The target was prephenate dehydrogenase from Paraferrimonas, possibly a single domain of the enzyme.

Target sequence: MATDTVLAQIRASLQTAYRQVHDADKTLEQLGQKGHANFGKIFKADQGFTAESNRFMPYLEEVVSDYDKLAASEQLDPEQLKPLVSKLGLLLNTLAQFKQQLSGAQKSQS

Starting nanobody, numbered sequentially along the chain: QVQLVETGGGLVQPGGSLRLSCTASGFTSSIAMMTWYRQAPGKQRELVAVIFPGIGFTNYTDSVRGRFTISRDNTKNMVYLQMNSLKPEDTAVYYCNVGSSGSWGQGTQVTVSS

Folding the sequences together gives this model.
């Protein structure tokens, strides 16, 4: 796969992730305002992220920063690409799980 | 130390236009994300627009989509918010931010009044 095609696919995934991150962070803010327990960090220190936050947006910003560094190189450096893809995948999977947990909590399962 | 200065606010009639500017300084590296937020009296600060220049991506909150445009001058570390077709509900203090920093500028007041 050509370098430009890989970068375009990652860029498209990051653009899609933004909407999910924005919606998830809005929900987390609303839950906090209703007096629910303070949310811990989204990802643990050993999951590859340097950011530490109880919101998703700082983690998305980190992956976009990784993308900017990768895209500035003339060739796709595997040592930069692997952590980027791993963090992006973890972020997207966690966003999907978060959304599913909200749906289950609102719909009674009897 | 990151410093943010917002300018360009003012009083404008409904349907009017304003262009906000944000000058960011104190950076030693490139910035992945730039945002505009706004806060109306008695309300929480809300995201208005975001730009990720390196991936060519912009997005907007629904209430301003099609009326506001975020842009960046890459040569000057400046971010703009072009606001057209302004409505009274756009009245707020507008803030820019860079990255996920906890620092905010003073903001610039936008008042849309008939």
């Amino acid at each position: 796969m050509a370098t430009d095609t890989v970068l375009a696919q990652i860029r498209a995934s990051l653009q899609t992730a933004y909407r999910q991150v924005h919606d998830a962070d809005k929900t987390l803010e609303q839950l906090g305002q209703k007096g629910h327990a303070n949310f811990g960090k989204i990802f643990k220190a050993d999951q590859g992220f340097t950011a530490e936050s109880n919101r998703f947006m700082p983690y998305l910003e980190e992956v976009v920063s990784d993308y900017d560094k990768l895209a500035a190189s003339e060739q796709l450096d595997p040592e930069q690409l692997k952590p980027l893809v791993s963090k992006l995948g973890l972020l997207l999977n966690t966003l999907a799980q978060f959304k599913q947990q909200l749906s289950g909590a609102q719909k009674s399962q009897s | 130390q990151v410093q943010l200065v917002e300018t360009g606010g003012g009083l404008v009639q409904p349907g009017g236009s304003l262009r906000l500017s944000c000058t960011a300084s104190g950076f030693t590296s490139s910035i992945a994300m730039m945002t505009w937020y706004r806060q109306a009296p008695g309300k929480q600060r809300e995201l208005v627009a975001v730009i990720f220049p390196g991936i060519g991506f912009t997005n907007y909150t629904d209430s301003v989509r099609g009326r506001f445009t975020i842009s960046r001058d890459n040569t000057k570390n400046m971010v703009y918010l072009q606001m057209n077709s302004l409505k009274p509900e756009d009245t707020a203090v507008y803030y820019c931010n860079v990255g996920s920093s906890g620092s905010w500028g003073q903001g610039t007041q936008v008042t849309v009044s008939s």

All structures and binding effects described here were computed, and none was measured.

Under the first replacement, S29F, interaction with the target was predicted to be disfavoured. Ser29, in the binder's CDR1, had made no lasting contact with the target, and with phenylalanine there the complex could not be modelled with confidence. The contacts did not explain the decline, although a large ring might have disturbed the loop. The starting sequence remained the working design.

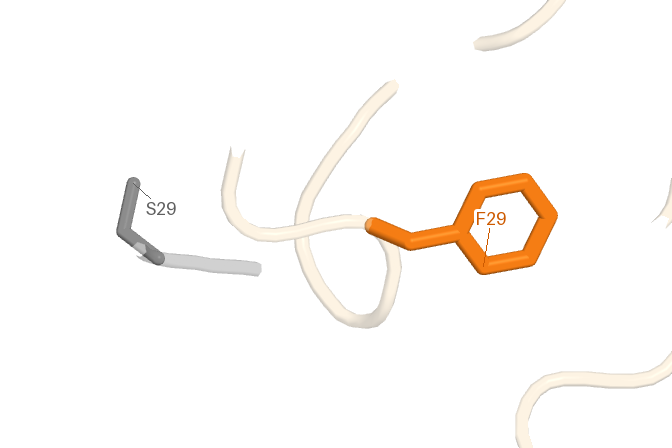
S29F laid onto the earlier design's pose, with the old side chain gray and the new one orange; target residues, blue in the close-ups, are too distant to appear here. Throughout, dashed lines are the polar contacts of just the one model drawn; the discussion ignores those that don't recur across predictions.

With S100E, the target was expected to be held more weakly. Ser100 in CDR3 had rested against the target's Pro58 and formed hydrogen bonds with its Glu61, including one through the backbone. The candidate had no reliable binding geometry. Placing a carboxylate beside Glu61 probably exchanged hydrogen bonding for repulsion, and the serine was retained.

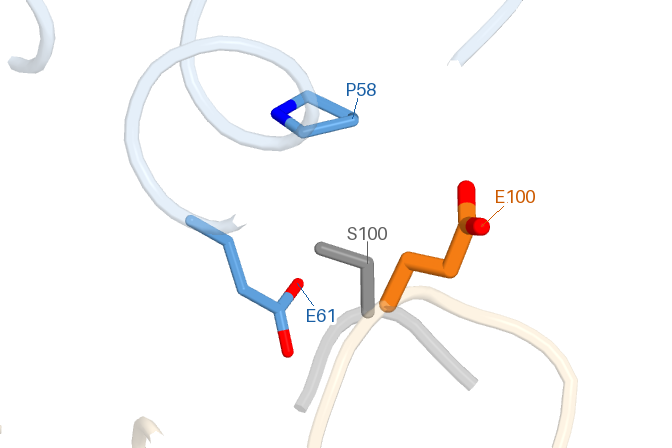
S100E shown with the target's Pro58 and Glu61.

Introducing F52T into the binder decreased its predicted affinity. The ring of Phe52 in CDR2 had lain against the target's Tyr18 and Val64, whereas the threonine candidate could not be placed with any certainty. Threonine was presumably too short and too polar to cover these largely hydrophobic side chains, and the working design was unchanged.

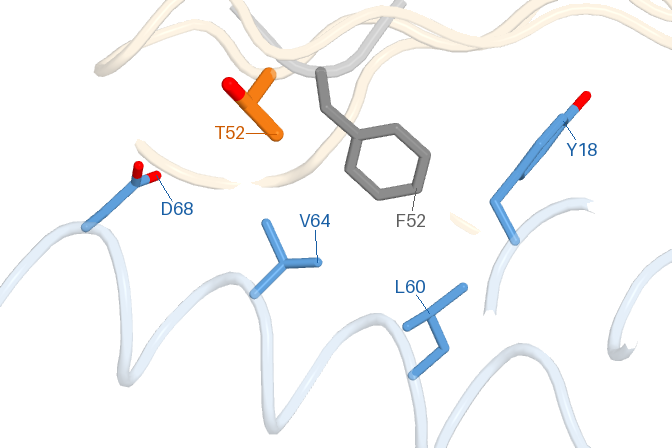
F52T shown with the target's Tyr18, Leu60, Val64 and Asp68.

In silico, the affinity of the candidate carrying A32V and G99N improved greatly over the working design. In CDR1, Ala32 had touched the target's Val64 and Ser65, while Val32 lay against Glu61 and Ser65. In CDR3, Asn99 only grazed Glu61, as Gly99 had done. Elsewhere, the binder's Ile55 lost its contact with Val64 and its backbone hydrogen bond to the target's Gln15. Valine may have filled the space against the helix more fully, and asparagine may have restrained CDR3, but their contributions could not be separated. Both were carried forward.

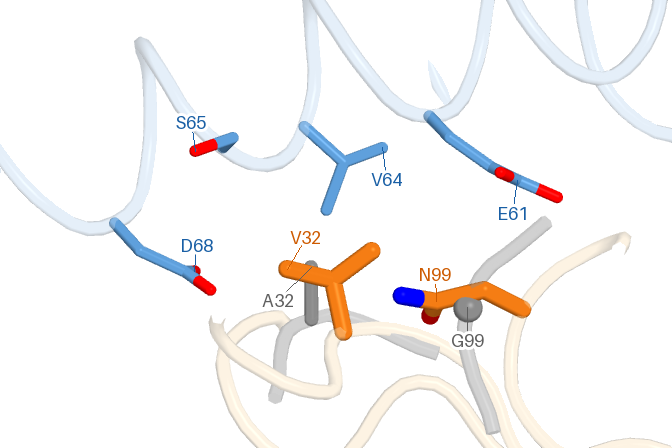
A32V and G99N shown with the target's Glu61, Val64, Ser65 and Asp68.

For V32L, the prediction was that binding fell sharply. Val32 had fitted against the target's Glu61 and Ser65, and leucine left the binder without a dependable pose. Both side chains are hydrophobic, which suggested that the longer reach of leucine exceeded the room beside the helix. Valine stayed in the working design.

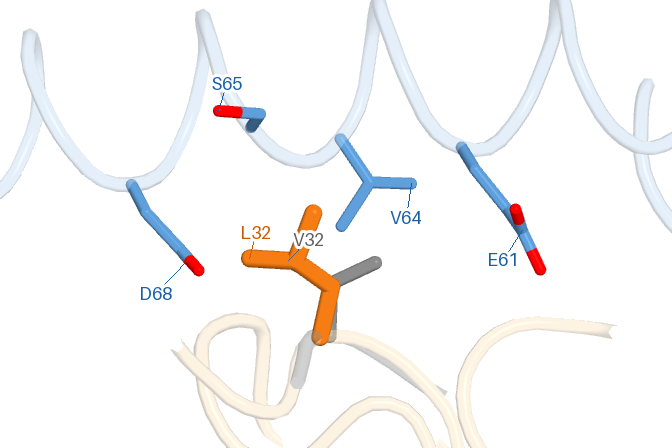
V32L shown with the target's Glu61, Val64, Ser65 and Asp68.

The pairing of G54E with N99Y severely impaired modelled binding. Gly54 in CDR2 had only brushed the target's Tyr67 and Asp68, and the binder's Asn99 had been at the edge of Glu61. No convincing complex emerged for the candidate. Glutamate could have been repelled by Asp68 or strained a turn that needed glycine, while tyrosine could have crowded Glu61. Neither could be blamed alone, and both were discarded.

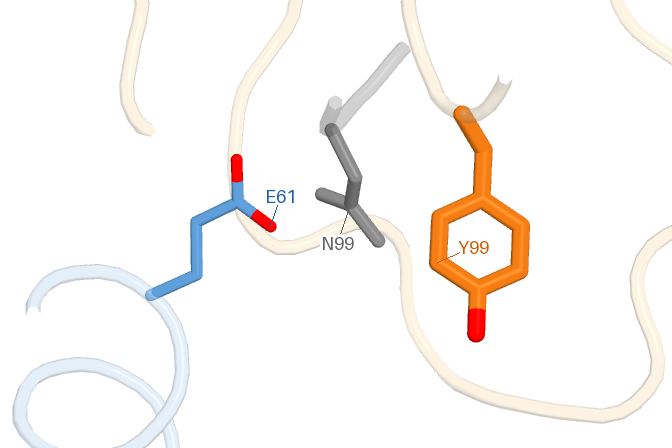
N99Y laid onto the earlier design's pose, beside the target's Glu61.

Under F52L, interaction with the target was predicted to be favoured. Leu52 kept the contacts that phenylalanine had made with the target's Tyr18 and Val64, and the surrounding interface shifted. The binder's Ile55 regained its backbone hydrogen bond to Gln15 and also packed against that residue, while the binder's Phe57 reached Arg19. Two framework and CDR2 residues gave up interactions: Gln44 its hydrogen bond to the target's Gln33, and Asn59 its contact with Tyr18. Leucine seemed to supply the hydrophobic reach that threonine lacked while letting CDR2 settle better than the ring had allowed. It entered the working design.

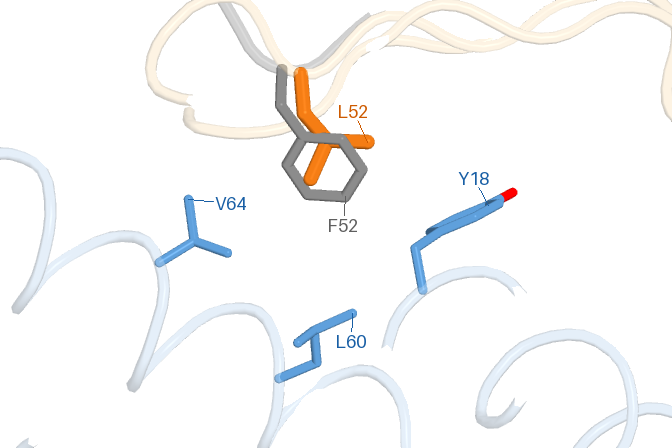
F52L shown with the target's Tyr18, Leu60 and Val64.

With I55S, the target was expected to be held far more weakly. Ile55 in CDR2 had nestled among the target's Arg11, Leu14, Gln15 and Tyr67, with its backbone hydrogen-bonded to Gln15. The serine candidate had no well-defined position on the target. Serine could in principle make the same backbone bond, so the loss of nonpolar bulk was the likelier cause. Isoleucine was kept.

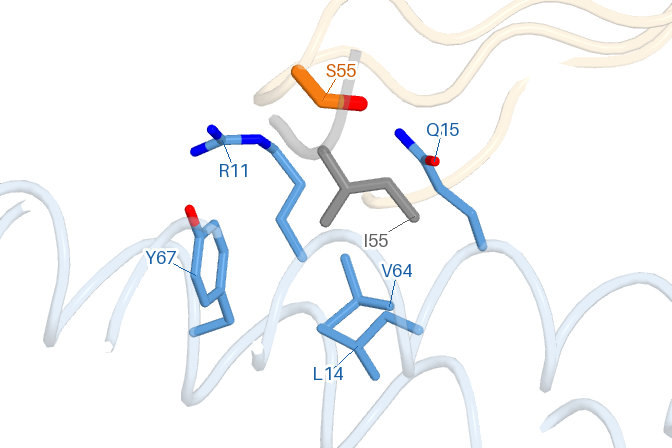
I55S laid onto the earlier design's pose, among the target's Arg11, Leu14, Gln15, Val64 and Tyr67.

Introducing V32I greatly decreased the binder's computed affinity. In the working design, Val32 by then touched the target's Glu61, Val64 and Ser65, but isoleucine gave no trustworthy complex. Because it preserves the branching of valine and adds only one carbon, this result, together with that for leucine, pointed to a strict size limit. The replacement was dropped.

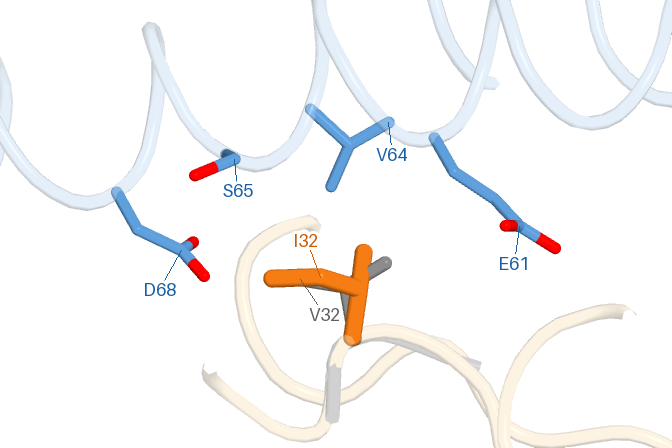
V32I shown with the target's Glu61, Val64, Ser65 and Asp68.

In silico, the affinity of the I55D candidate declined steeply relative to the working design. The packing of Ile55 against the target's Arg11, Leu14, Gln15 and Tyr67 gave way to an uncertain pose. Although Arg11 offered a possible charge partner, aspartate would have had to shed water beside Leu14 and Tyr67 while covering little of either. As with serine, a small polar group appeared unsuited to this site, and Ile55 remained.

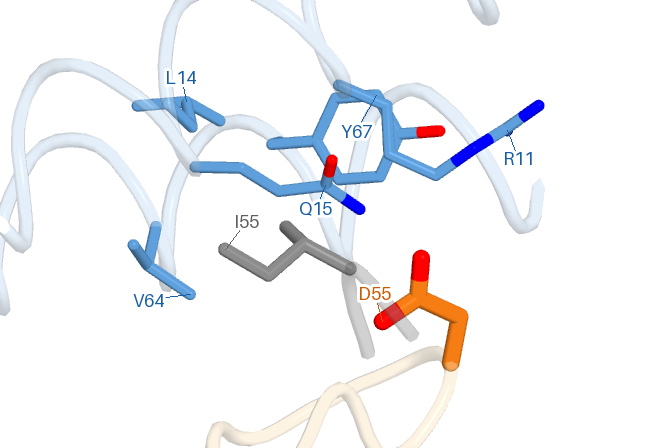
I55D laid onto the earlier design's pose, among the target's Arg11, Leu14, Gln15, Val64 and Tyr67.

For M33F, the prediction was that binding dropped substantially. Met33 in CDR1 had been in contact with the target's Tyr18 and Met57, and the phenylalanine candidate could not be positioned reliably. A rigid ring probably failed to fit where a slender, flexible chain had, despite its hydrophobic neighbours. The replacement was not adopted.

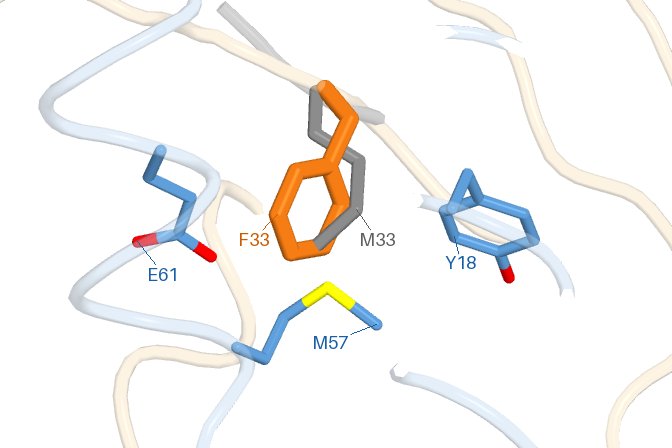
M33F laid onto the earlier design's pose, beside the target's Tyr18, Met57 and Glu61.

Together, I55L and N99D strongly impaired predicted binding. The binder's Ile55 had occupied the site formed by Arg11, Leu14, Gln15 and Tyr67, and its Asn99 now lay against the target's Glu61. No credible arrangement was found for the candidate. Leucine altered the branching at a closely packed position, and aspartate brought negative charge next to Glu61. Either could have been responsible, so the tolerance of position 55 for leucine remained unresolved. Neither was retained.

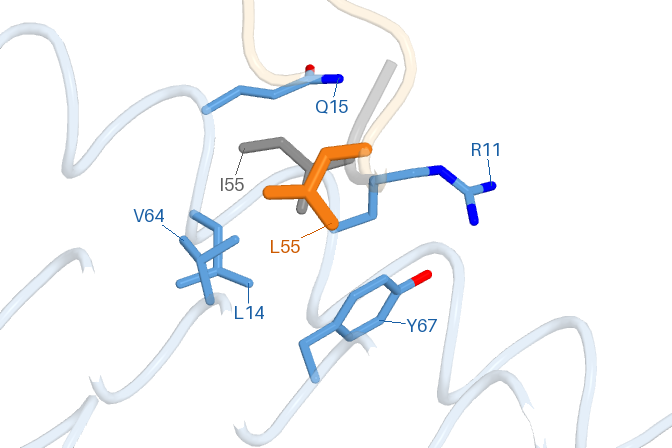
I55L laid onto the earlier design's pose, among the target's Arg11, Leu14, Gln15, Val64 and Tyr67.

Under F57M combined with S100N, interaction with the target was predicted to be heavily disfavoured. Phe57 in CDR2 had covered the target's Gln15, Tyr18 and Arg19, and the binder's Ser100 had hydrogen-bonded to Glu61. The candidate's placement was too uncertain to assign new contacts. Methionine removed a flat packing surface, and asparagine may have been too long to reproduce the geometry of serine, but the two effects were confounded. The working design stood.

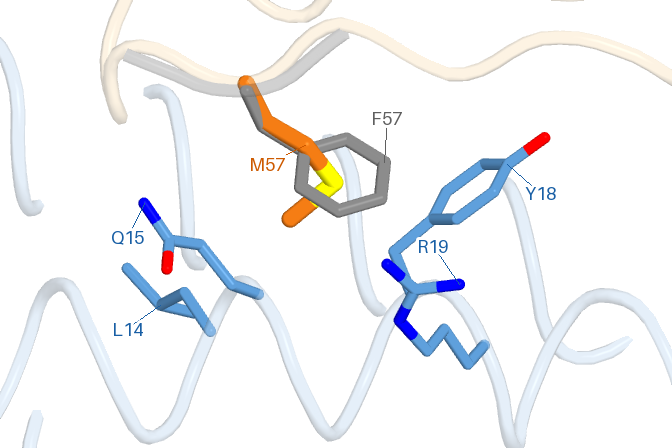
F57M laid onto the earlier design's pose, beside the target's Leu14, Gln15, Tyr18 and Arg19.

With V50F, the target was expected to be held much less tightly. Val50 in CDR2 had sat against the target's Tyr18, and phenylalanine yielded no dependable complex. Aromatic rings can stack, but the binder's Leu52 and Phe57 already bordered this tyrosine, and there was probably no room for another large group. Valine was preserved.

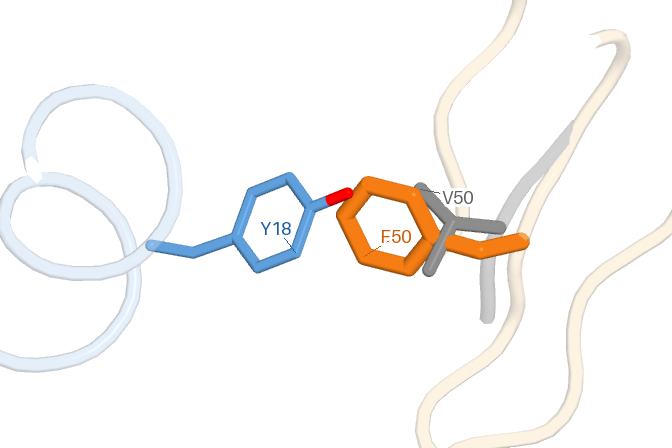
V50F laid onto the earlier design's pose, beside the target's Tyr18.

Introducing M33K into the binder greatly increased its predicted affinity. Whereas Met33 had touched the target's Tyr18 and Met57, Lys33 lay along Met57 and Glu61 and formed a salt bridge with the latter. Lysine is unbranched and flexible like methionine, so it could plausibly keep the nonpolar contact with Met57 while its amino group complemented the carboxylate. This apparently outweighed the lost contact with Tyr18, and the candidate became the working design.

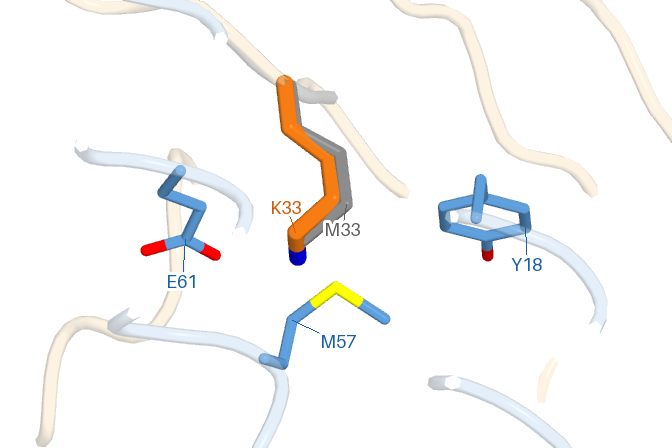
M33K shown with the target's Tyr18, Met57 and Glu61.

In silico, the affinity of the F57V candidate was roughly on par with that of the working design. Val57 still met the target's Gln15 and Tyr18 but no longer reached Arg19, and the binder's Ile55 exchanged packing against Gln15 for packing against Val64. The ring and its contact with Arg19 thus seemed dispensable in this background. This cast some suspicion on S100N in the earlier pair, though methionine itself had not been tested alone. With no clear gain, Phe57 was kept.

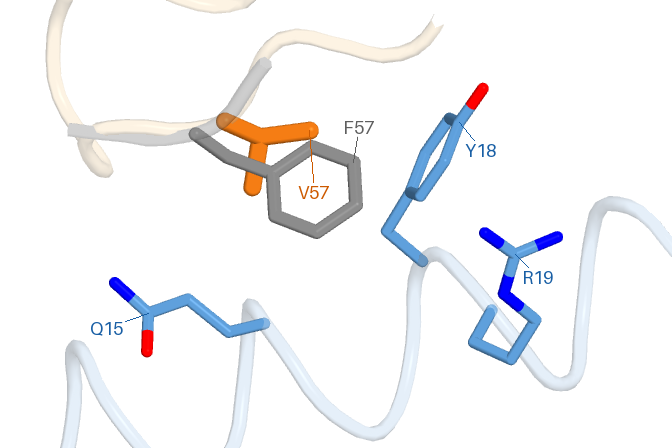
F57V shown with the target's Gln15, Tyr18 and Arg19.

For V32P, the prediction was that binding fell markedly. Pro32 still touched the target's Val64 and Ser65 but lacked the contact that valine had made with Glu61. Proline also restricts the backbone and has no amide hydrogen, so it may have distorted CDR1 immediately beside Lys33. A small side chain was evidently not sufficient, and valine was retained.

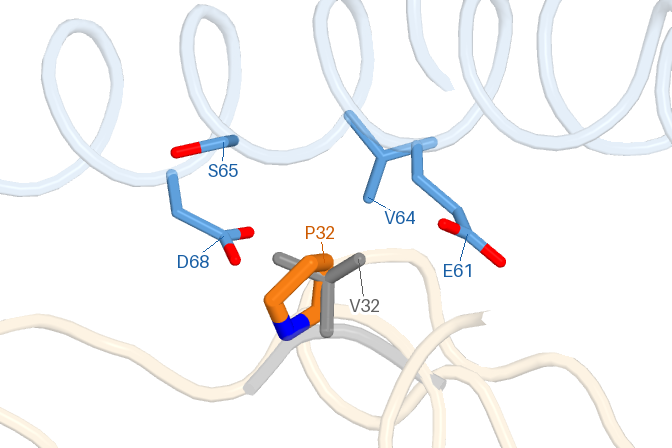
V32P shown with the target's Glu61, Val64, Ser65 and Asp68.

The K33W replacement severely impaired computed binding. The binder's Lys33 had lain against the target's Met57 and paired with Glu61, while the tryptophan candidate could not be modelled in a convincing pose. Tryptophan removed the positive charge and, like phenylalanine before it, probably put too broad a ring into a space suited to a narrow chain. Lysine remained.

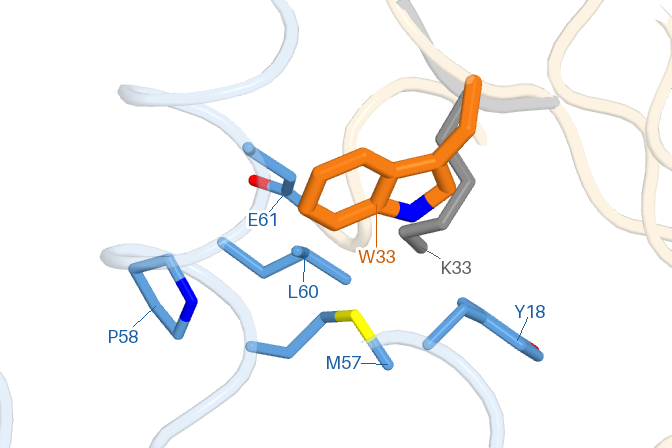
K33W laid onto the earlier design's pose, among the target's Tyr18, Met57, Pro58, Leu60 and Glu61.

The best design overall therefore carried A32V, M33K, F52L and G99N. It was predicted to bind far better than the starting nanobody, and its interface was modelled with confidence.

Final sequence: QVQLVETGGGLVQPGGSLRLSCTASGFTSSIVKMTWYRQAPGKQRELVAVILPGIGFTNYTDSVRGRFTISRDNTKNMVYLQMNSLKPEDTAVYYCNVNSSGSWGQGTQVTVSS

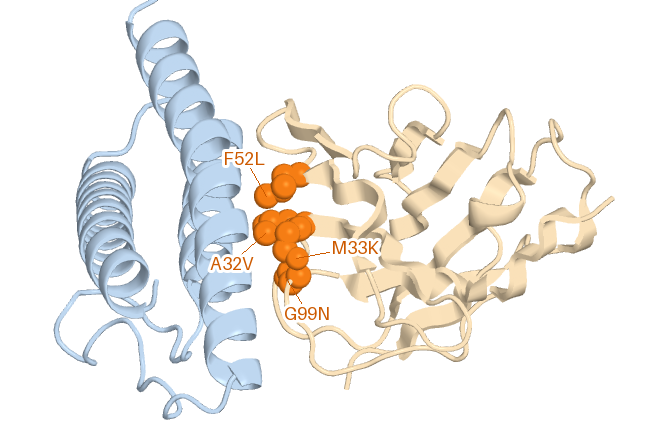
The whole final complex, with the target pale blue, the binder pale orange and the side chains that differ from the start as orange spheres.

Taken together, the predictions favoured a binder that met this helical surface with closely sized hydrophobic groups and with polar partners for the target's Glu61. Around that glutamate, they favoured a slender, positively charged lysine at binder position 33, a hydrogen-bonding serine at 100 and a neutral asparagine at 99. Valine was preferred at 32, against Glu61, Val64 and Ser65, although its benefit and that of Asn99 had only been seen together.

In CDR2, the predictions favoured a compact valine at 50 against the target's Tyr18, leucine at 52 bridging Tyr18 and Val64, and isoleucine at 55 among Arg11, Leu14, Gln15 and Tyr67, with its backbone bonded to Gln15. Position 57 was more permissive, accepting either phenylalanine or valine over Gln15 and Tyr18. The changes to avoid, on the same computed evidence, were acidic side chains near Glu61, aromatic rings at 29, 33 or 50, proline or anything larger than valine at 32, and small polar residues at 52 or 55.